# Editing a minibinder against a KfrB domain-containing protein

The target was a KfrB domain-containing protein from Pseudomonadota.

Target sequence: MRQHDNSQRSPSPTLAANGVPQSPLRQNAAEGHQLLVILNESRLVDTKTGGEWVSRHVGQRGGLPKGIYDLTGAARPALNATSQAYAGNVLHVSPSHVFQLTADQRGKATVVKHDRALFRHAGQDRTPAVGSQVAVVYERGQGRVQDQQHDRSR

Starting binder sequence: SKEEIKKAAEKLLKELRAKKNKSKKVKIAIGQLEELLKDIKEGKESEEAAAEMYWFIKRLSKQ

Modelled complex:
């Protein structure tokens, strides 16, 4: 396997006094780095603040898969393609982005962050609810929300 | 090293269960420790994922 190898300094996990390894991502993250943690019936945002990770409850799980998702390191849409589509459930909404759980070309789960401005229409904020299914299409670097039938009459 | 994660999680669970008045974050942490320990016992959790979950739960319980 020949790949763009950018891991000339791969951080090794550090063992704490109790012998439990610590995540290199959490250790090396810059101030303000954010992770979404979905566990039990809760969604929490874990933010590196003053060198420590501080958790904030942001809502209920809403049927989303359990896990830890890197919000700050989420992928950006491929803007240099003629046309690219992203479909999947909204994991999280921040003031600047909508984070979507989608699958890459191999079917592996990935998180893509879309500029929140894409969800304004005729001056109205149409930000989708966390947990809803959305489809976003980028054509020549311009994204727009596809018509998704999301009539959940409950 | 999964054994070390298991021991750490069991110790934390005992500590949290012993608290007299439990905050919402402590209650969440207890439930998550129980699930983590179950996943470790069933061999369904990689060492890396278990360690990450342990540290998250420990931090959550202190907030």
């Amino acid at each position: 396997m020949r790949q763009h190898d950018n891991s000339q300094r791969s951080p090794s996990p550090t063992l704490a006094a109790n012998g439990v390894p610590q995540s290199p991502l959490r250790q090396n993250a810059a101030e303000g780095h954010q992770l979404l943690v979905i566990l039990n019936e809760s969604r929490l945002v874990d933010t590196k603040t003053g060198g420590e990770w501080v958790s904030r409850h942001v809502g209920q799980r809403g049927g989303l898969p359990k896990g830890i998702y890197d919000l700050t390191g989420a992928a950006r849409p491929a803007l240099n393609a003629t046309s690219q589509a992203y479909a999947g459930n909204v994991l999280h909404v921040s003031p600047s982005h909508v984070f979507q759980l989608t699958a890459d070309q191999r079917g592996k789960a990935t998180v893509v962050k879309h500029d929140r401005a894409l969800f304004r229409h005729a001056g109205q904020d149409r930000t989708p609810a966390v947990g809803s299914q959305v489809a976003v299409v980028y054509e020549r670097g311009q994204g727009r929300v596809q018509d998704q039938q999301h009539d959940r009459s409950r | 090293s999964k054994e070390e994660i298991k021991k750490a999680a069991e110790k934390l669970l005992k500590e949290l269960r012993a608290k007299k008045n439990k905050s919402k974050k402590v209650k969440i942490a207890i439930g998550q420790l129980e699930e983590l320990l179950k996943d470790i016992k069933e061999g369904k959790e990689s060492e890396e994922a278990a360690a990450e979950m342990y540290w998250f739960i420990k931090r959550l319980s202190k907030q």

All structures and effects described here were computed, with each design judged at its predicted interface rather than measured.

## Step 1: Ile5 to Gln

With Ile5 changed to Gln, the binder's predicted engagement with the target faded. Ile5, in the first helix, had rested against Val20 and Pro21 in a target loop. Polar glutamine is a poor partner for such nonpolar residues, but the variant could not be placed reliably, so that explanation remained tentative. The starting design stayed the baseline.

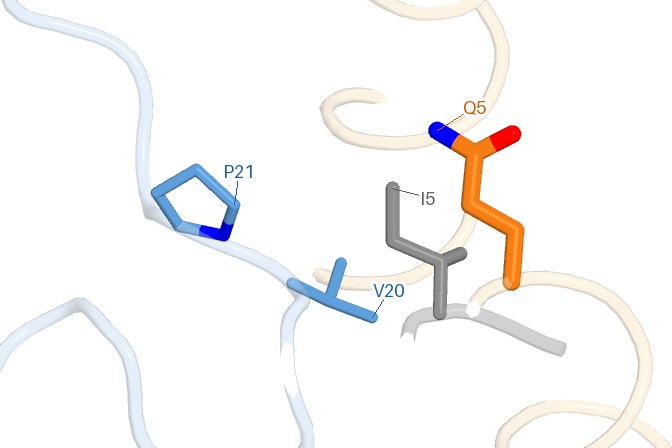
Ile5 to Gln near target Val20 and Pro21, with the old side chain gray, the new one orange and target residues blue. The close-ups each come from a single predicted structure, whose polar contacts are dashed; some don't hold up in repeat predictions, and the text doesn't count them.

## Step 2: Gln32 to Met

Taken alone, the Gln32 to Met variant was predicted to bind far more tightly than the baseline. Gln32, in the second helix, had touched target Leu39 and Asn40. Methionine kept only Leu39, probably a better match for its flexible, nonpolar chain. Nearby, binder Ile28 gained target His57, and binder Glu35 gained Leu39 and a hydrogen bond to the Asn40 backbone, although Glu52 and Phe56 in the third helix lost some packing. Met32 was carried forward.

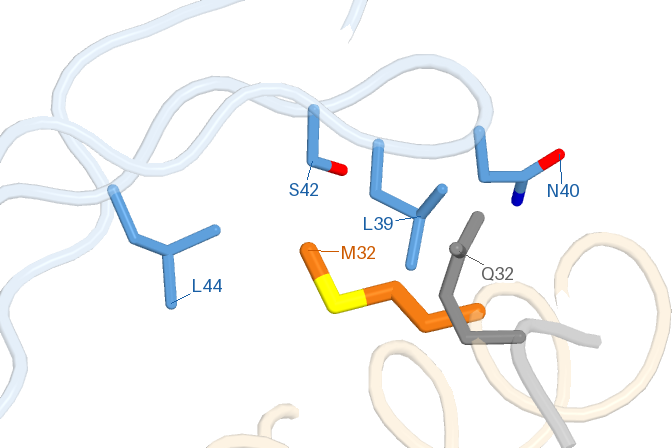
Gln32 to Met beside target Leu39, Asn40, Ser42 and Leu44.

## Step 3: Glu35 to Asp

Benchmarked against the baseline, Glu35 to Asp ranked far lower for predicted binding. From the second helix, Glu35 had touched target Leu39, hydrogen-bonded to the Asn40 backbone and formed a salt bridge with Arg61. Aspartate, one carbon shorter, lay against Asn40 and paired with target Lys66 instead. The charge was unchanged, which suggested that reach mattered. Glu35 was retained.

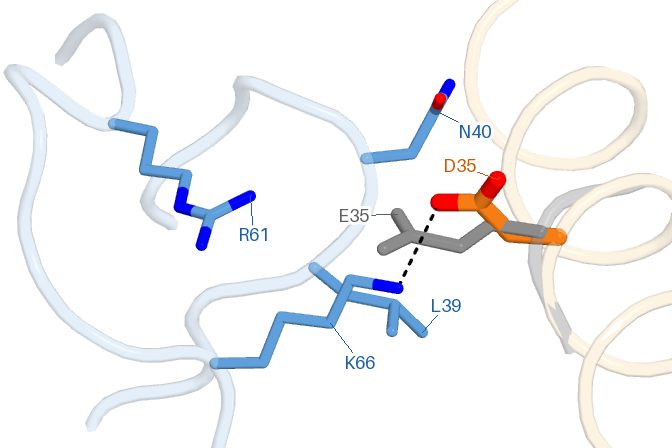
Glu35 to Asp among target Leu39, Asn40, Arg61 and Lys66.

## Step 4: Gly31 to Tyr

Applied to this binder, Gly31 to Tyr was predicted to be highly detrimental. Gly31, in the second helix, had only grazed target Asn40. Tyrosine found no lasting partner, and the binder shifted. Some contacts formed elsewhere, but binder Lys25, Ile28 and Met32 lost target Ser55, His57 and Leu39, respectively. The bulky ring may have kept this helix from settling against the target. The edit was dropped.

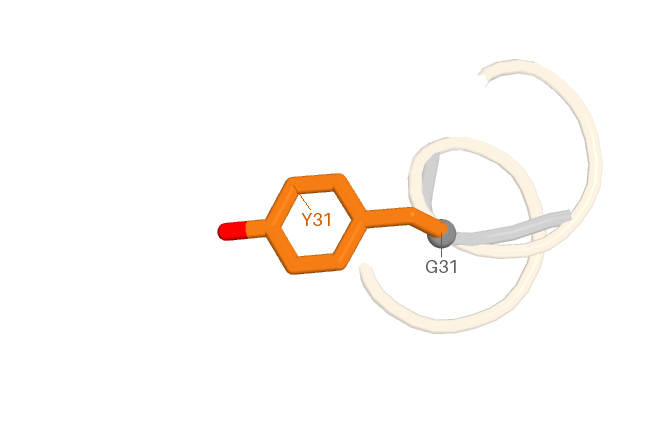
Gly31 to Tyr, with the old binder laid onto the new pose and no target residue close enough to draw.

## Step 5: Arg59 to Ile

Modelled engagement weakened when Arg59 became Ile. Arg59, in the third helix, had lain against target Arg26 despite their shared positive charge, whereas isoleucine touched target Trp53. Any relief from repulsion was apparently outweighed by losing the long arginine side chain and its packing. The baseline kept Arg59.

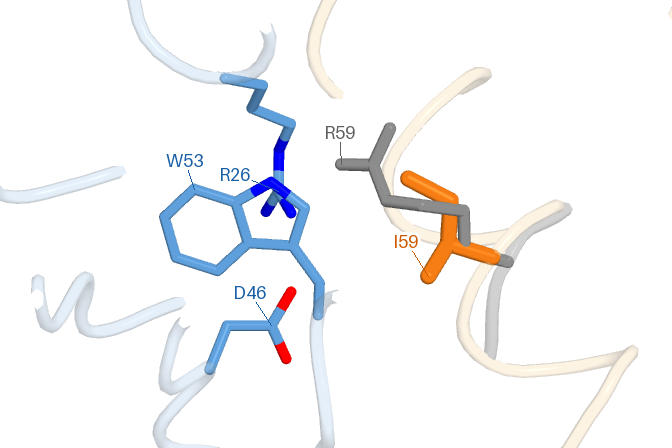
Arg59 to Ile near target Arg26, Asp46 and Trp53.

## Step 6: Glu52 to Trp

On its own, Glu52 to Trp was expected to bind much less tightly than the baseline. Glu52, in the third helix, had made a salt bridge with target Arg26 and a hydrogen bond to Ser23. Tryptophan traded both for contact with target Ile68. The pose moved, and binder Arg59 left Arg26 and paired with target Asp46. Added nonpolar surface seemed a poor substitute for an acid beside Arg26, so Glu52 stayed.

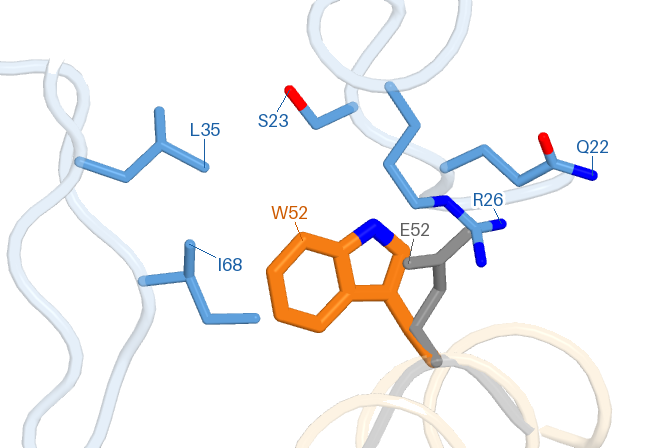
Glu52 to Trp near target Ser23, Arg26 and Ile68, with the old binder laid onto the new pose.

## Step 7: Ala8 to Lys

Set against the baseline, Ala8 to Lys ranked higher for predicted binding. Ala8, in the first helix, had brushed target Asn18 and Val20, and lysine made no persistent contact. The gains lay elsewhere: binder Trp55 met target Pro13 and Pro21, and binder Lys58 met Val20. The benefit may have been indirect, since lysine's own contacts did not explain it. Lys8 joined Met32 in the baseline.

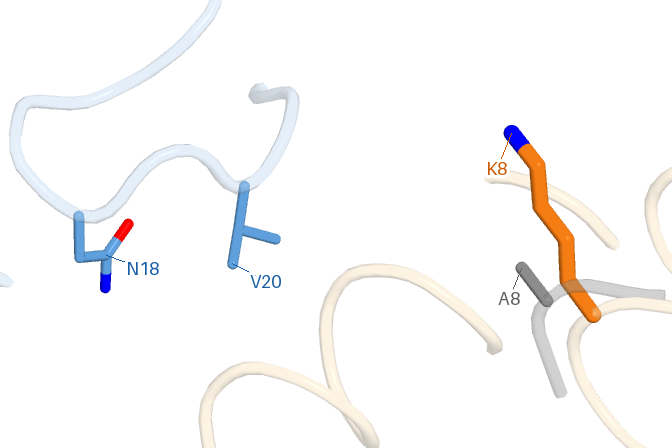
Ala8 to Lys near target Asn18 and Val20.

## Step 8: Gln63 to Lys

Changing Gln63 to Lys was predicted to harm binding severely. The binder's last residue had nestled against target Val54 and Ser55, hydrogen-bonding to both the backbone and side chain of Ser55. A glutamine amide can donate and accept hydrogen bonds, while lysine's amine only donates. That difference may have mattered, though the variant's position was too uncertain to tell. Gln63 was kept.

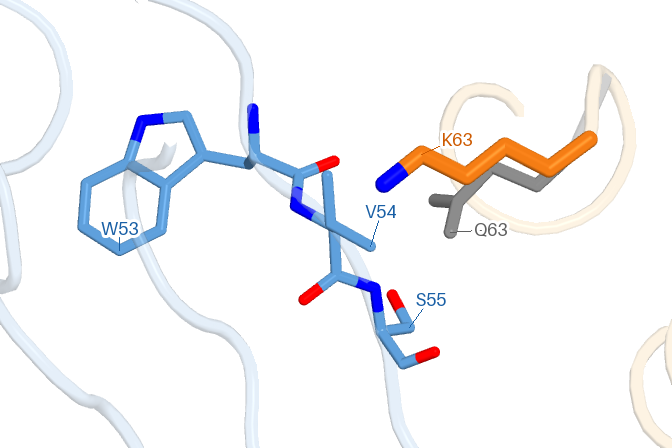
Gln63 to Lys near target Trp53, Val54 and Ser55, with the variant laid onto the earlier design's pose.

## Step 9: Phe56 to Leu

Predicted engagement fell sharply with Phe56 changed to Leu. From the third helix, the phenylalanine ring had covered Val37, Leu44 and Asp46 on the target's strands. No dependable binding arrangement emerged for the variant. Leucine is also nonpolar, but was perhaps too small to span this surface. The baseline was unchanged.

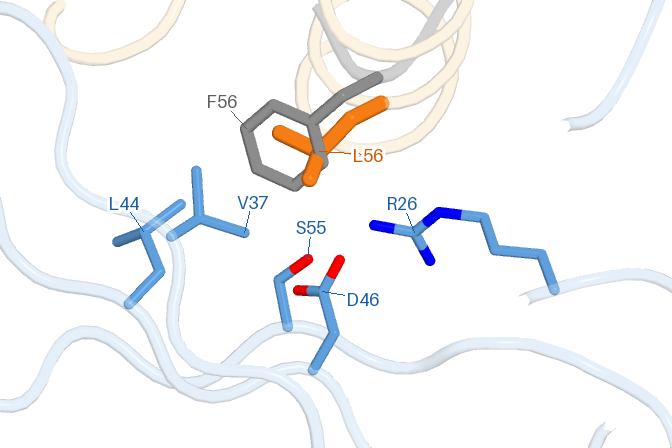
Phe56 to Leu near target Val37, Leu44 and Asp46.

## Step 10: Lys58 to Phe

By itself, the Lys58 to Phe variant was expected to bind about as tightly as the baseline. Both side chains leaned from the third helix onto target Val20. Binder Trp55 exchanged target Pro13 for Val20, while binder Arg59 and Lys62 lost hydrogen bonds to the backbone of target Pro21 and Asn18. Lysine's carbon chain may already have supplied enough nonpolar contact. Lys58 remained.

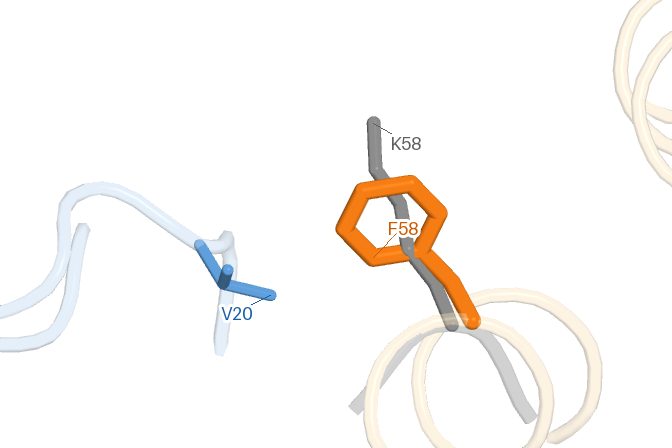
Lys58 to Phe beside target Val20.

## Step 11: Glu35 to Phe

Compared with the baseline, Glu35 to Phe ranked far lower for computed binding. Glutamate had been touching target Leu39 and Asn40, with its backbone hydrogen bond and Arg61 salt bridge intact. A phenyl ring can make neither polar interaction, and the variant's placement was unreliable. Together with the aspartate result, this suggested a need for both length and polarity. Glu35 stayed.

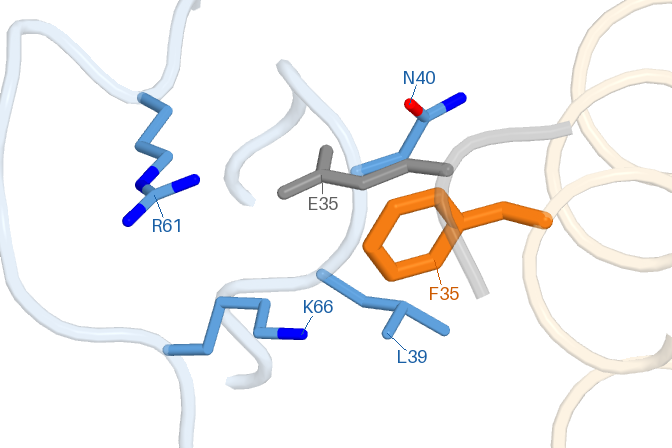
Glu35 to Phe among target Leu39, Asn40, Arg61 and Lys66.

## Step 12: Met53 to Phe

In this binder, Met53 to Phe was predicted to benefit binding. Both residues reached from the third helix to target Leu39, Gly67 and Ile68. A broad, rigid ring plausibly fitted better over the surface left open by glycine's lack of a side chain. Binder Trp55 moved from target Pro13 to Val20, while binder Lys58 lost Val20 and Arg59 lost its hydrogen bond to Pro21. Phe53 entered the baseline alongside Lys8 and Met32.

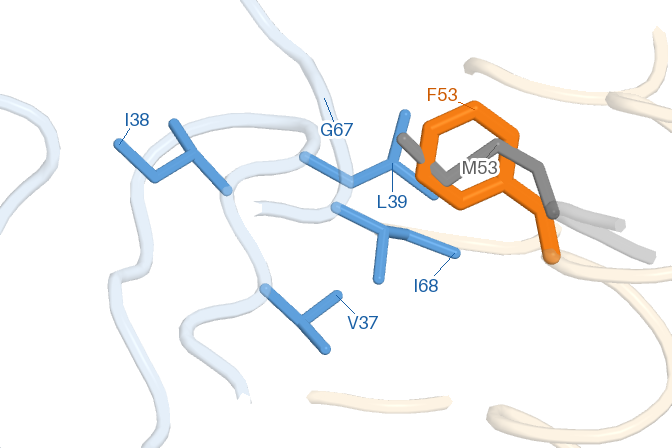
Met53 to Phe against target Leu39, Gly67 and Ile68.

## Step 13: Ile5 to Val

Modelled engagement held roughly steady after Ile5 became Val. In this baseline, Ile5 no longer touched the target consistently, and neither did valine. Unlike the earlier glutamine, this edit kept the position nonpolar and came when it was outside the interface; either could explain the tolerance. Ile5 was retained.

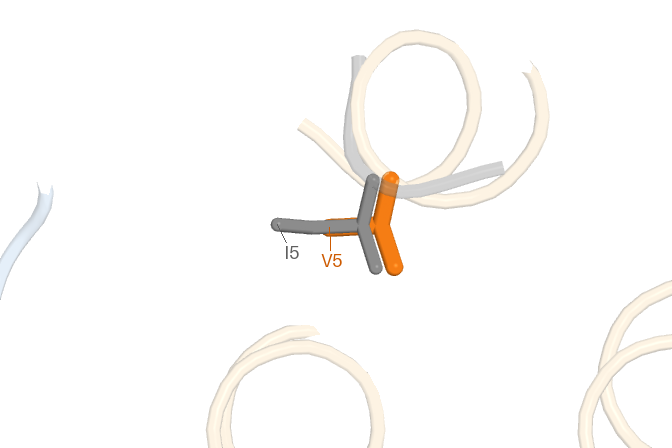
Ile5 to Val, with no target residue close enough to draw.

## Step 14: Glu45 to Asp

Taken singly, Glu45 to Asp was predicted to bind about as well as the baseline. Either acid, in the loop before the third helix, formed a salt bridge with target Lys66. Binder Phe53 also gained Lys66, and binder Ile57 gained target Leu39, without clear benefit. A flexible lysine could presumably accommodate the shorter partner. The edit was not adopted.

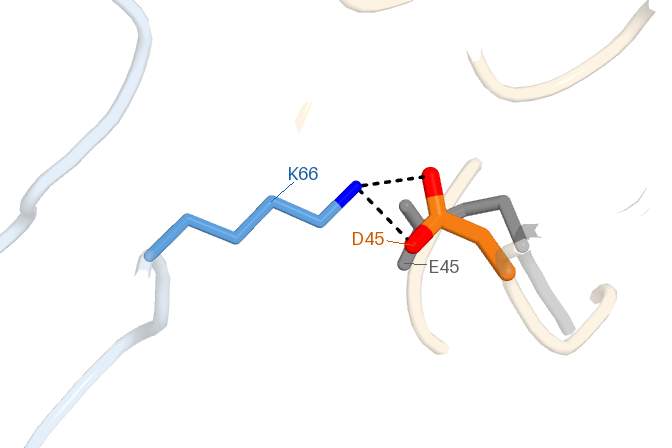
Glu45 to Asp beside target Lys66, with the old binder laid onto the new pose.

## Step 15: Ile28 to Lys

Relative to the baseline, Ile28 to Lys ranked much lower for predicted binding. Lysine still touched target His57, but its neighbours along the second helix let go: Lys24 lost His57, Lys25 lost its hydrogen bond to the target Ser55 backbone, and Glu35 lost Leu39. New contacts from binder Phe53 and Ile57 did not compensate. Compact, nonpolar isoleucine probably seated this helix better than a long, charged chain. Ile28 was kept.

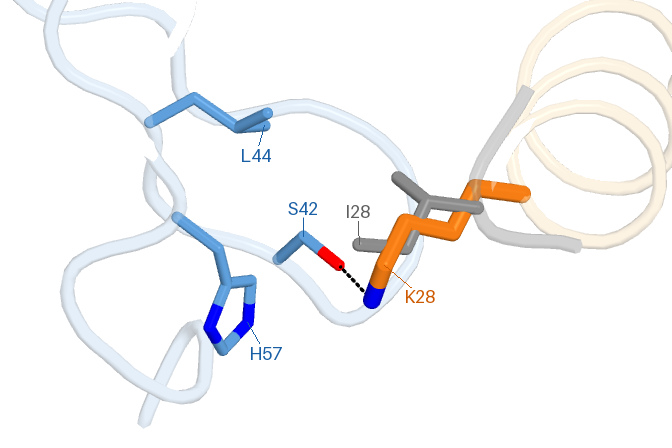
Ile28 to Lys near target Ser42, Leu44 and His57.

## Step 16: Asp39 to Glu

The edit of Asp39 to Glu was predicted to be about neutral for binding. Glutamate preserved the salt bridge from the second helix to target Lys66 and added packing against it. Meanwhile, binder Glu35 lost Leu39, its Asn40 hydrogen bond and its Arg61 salt bridge. The contacts did not explain why this cost so little when replacing Glu35 had cost so much. Asp39 stayed.

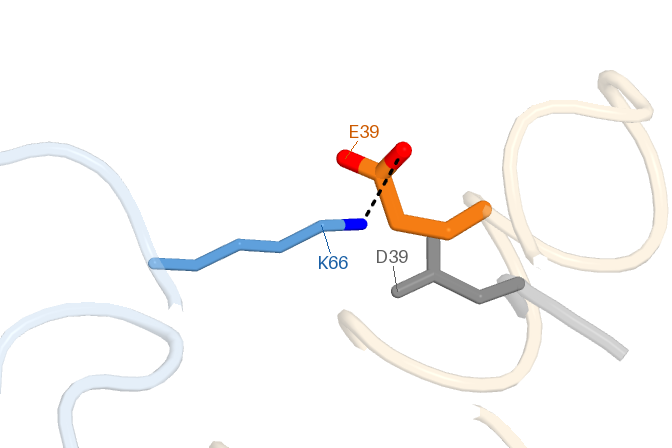
Asp39 to Glu beside target Lys66.

## Step 17: Phe56 to Leu

Predicted engagement declined when Phe56 became Leu in the baseline containing Phe53. Leucine kept target Val37 and reached Ile68, but gave up Leu44 and Asp46. Binder Met32 picked up Leu44, and binder Ile57 met target Leu39. The setback was milder than in step 9, yet again suggested that leucine could not cover the ring's footprint. Phe56 remained.

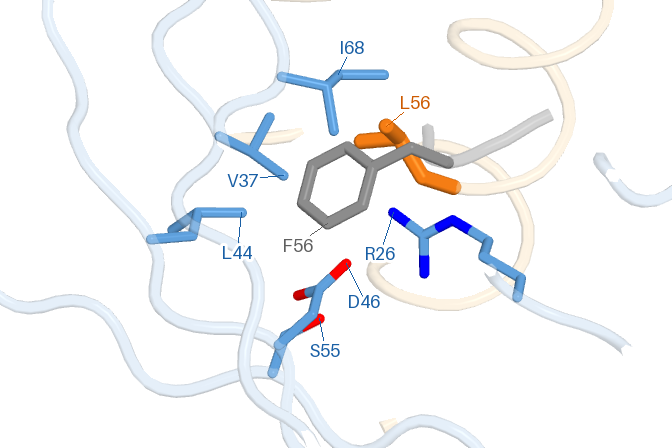
Phe56 to Leu near target Val37, Leu44, Asp46 and Ile68.

## Step 18: Phe53 to Leu

Considered alone, the Phe53 to Leu variant was expected to bind less tightly than the baseline. Leucine held target Ile68 but lost Leu39 and Gly67. Binder Ile57 gained Leu39, while Gln63 lost its packing against target Val54 and Ser55. Methionine and phenylalanine had both spanned the patch, so leucine likely lacked the reach. Phe53 was retained.

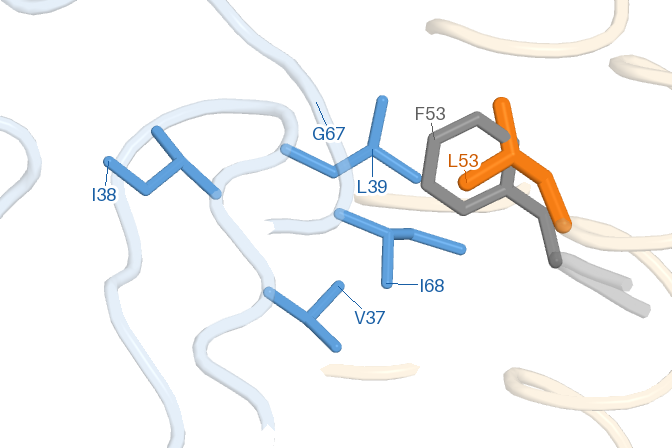
Phe53 to Leu near target Leu39, Gly67 and Ile68.

## The final design and what the target wants

The best design combined Ala8 to Lys, Gln32 to Met and Met53 to Phe. It ranked far above the start for predicted binding, with a confidently modelled interface.

Final binder sequence: SKEEIKKKAEKLLKELRAKKNKSKKVKIAIGMLEELLKDIKEGKESEEAAAEFYWFIKRLSKQ

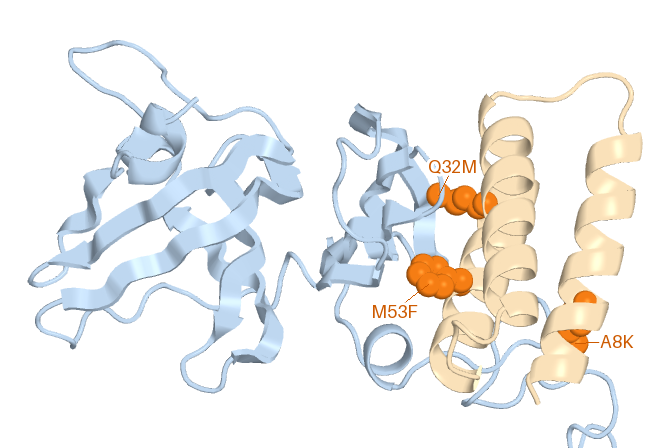
The final complex, with the target pale blue, the binder pale orange and side chains that differ from the start as orange spheres.

The predictions favored nonpolar coverage of the target's strands by the binder's second and third helices. That meant methionine at 32 against Leu39, isoleucine at 28 against His57, and aromatic rings at 53 and 56, the former over Leu39, Gly67 and Ile68 and the latter over Val37, Leu44 and Asp46.

Around this core, they favored specific polar partners: binder Glu35 for target Asn40 and Arg61, Glu52 for Arg26, and Gln63 for Ser55. Binder Arg59, which finally touched target Arg26 and Trp53 and paired with Asp46, was preferred to isoleucine. Either acid served at binder positions 39 and 45, facing target Lys66, and lysine at 8 appeared to help indirectly.

The predictions argued against tyrosine's bulk at binder position 31, lysine at 28 or 63, shortening Glu35, replacing Glu35 or Glu52 with an aromatic residue, and shrinking either phenylalanine to leucine. Glutamine at 5 was also disfavored while that position touched the target.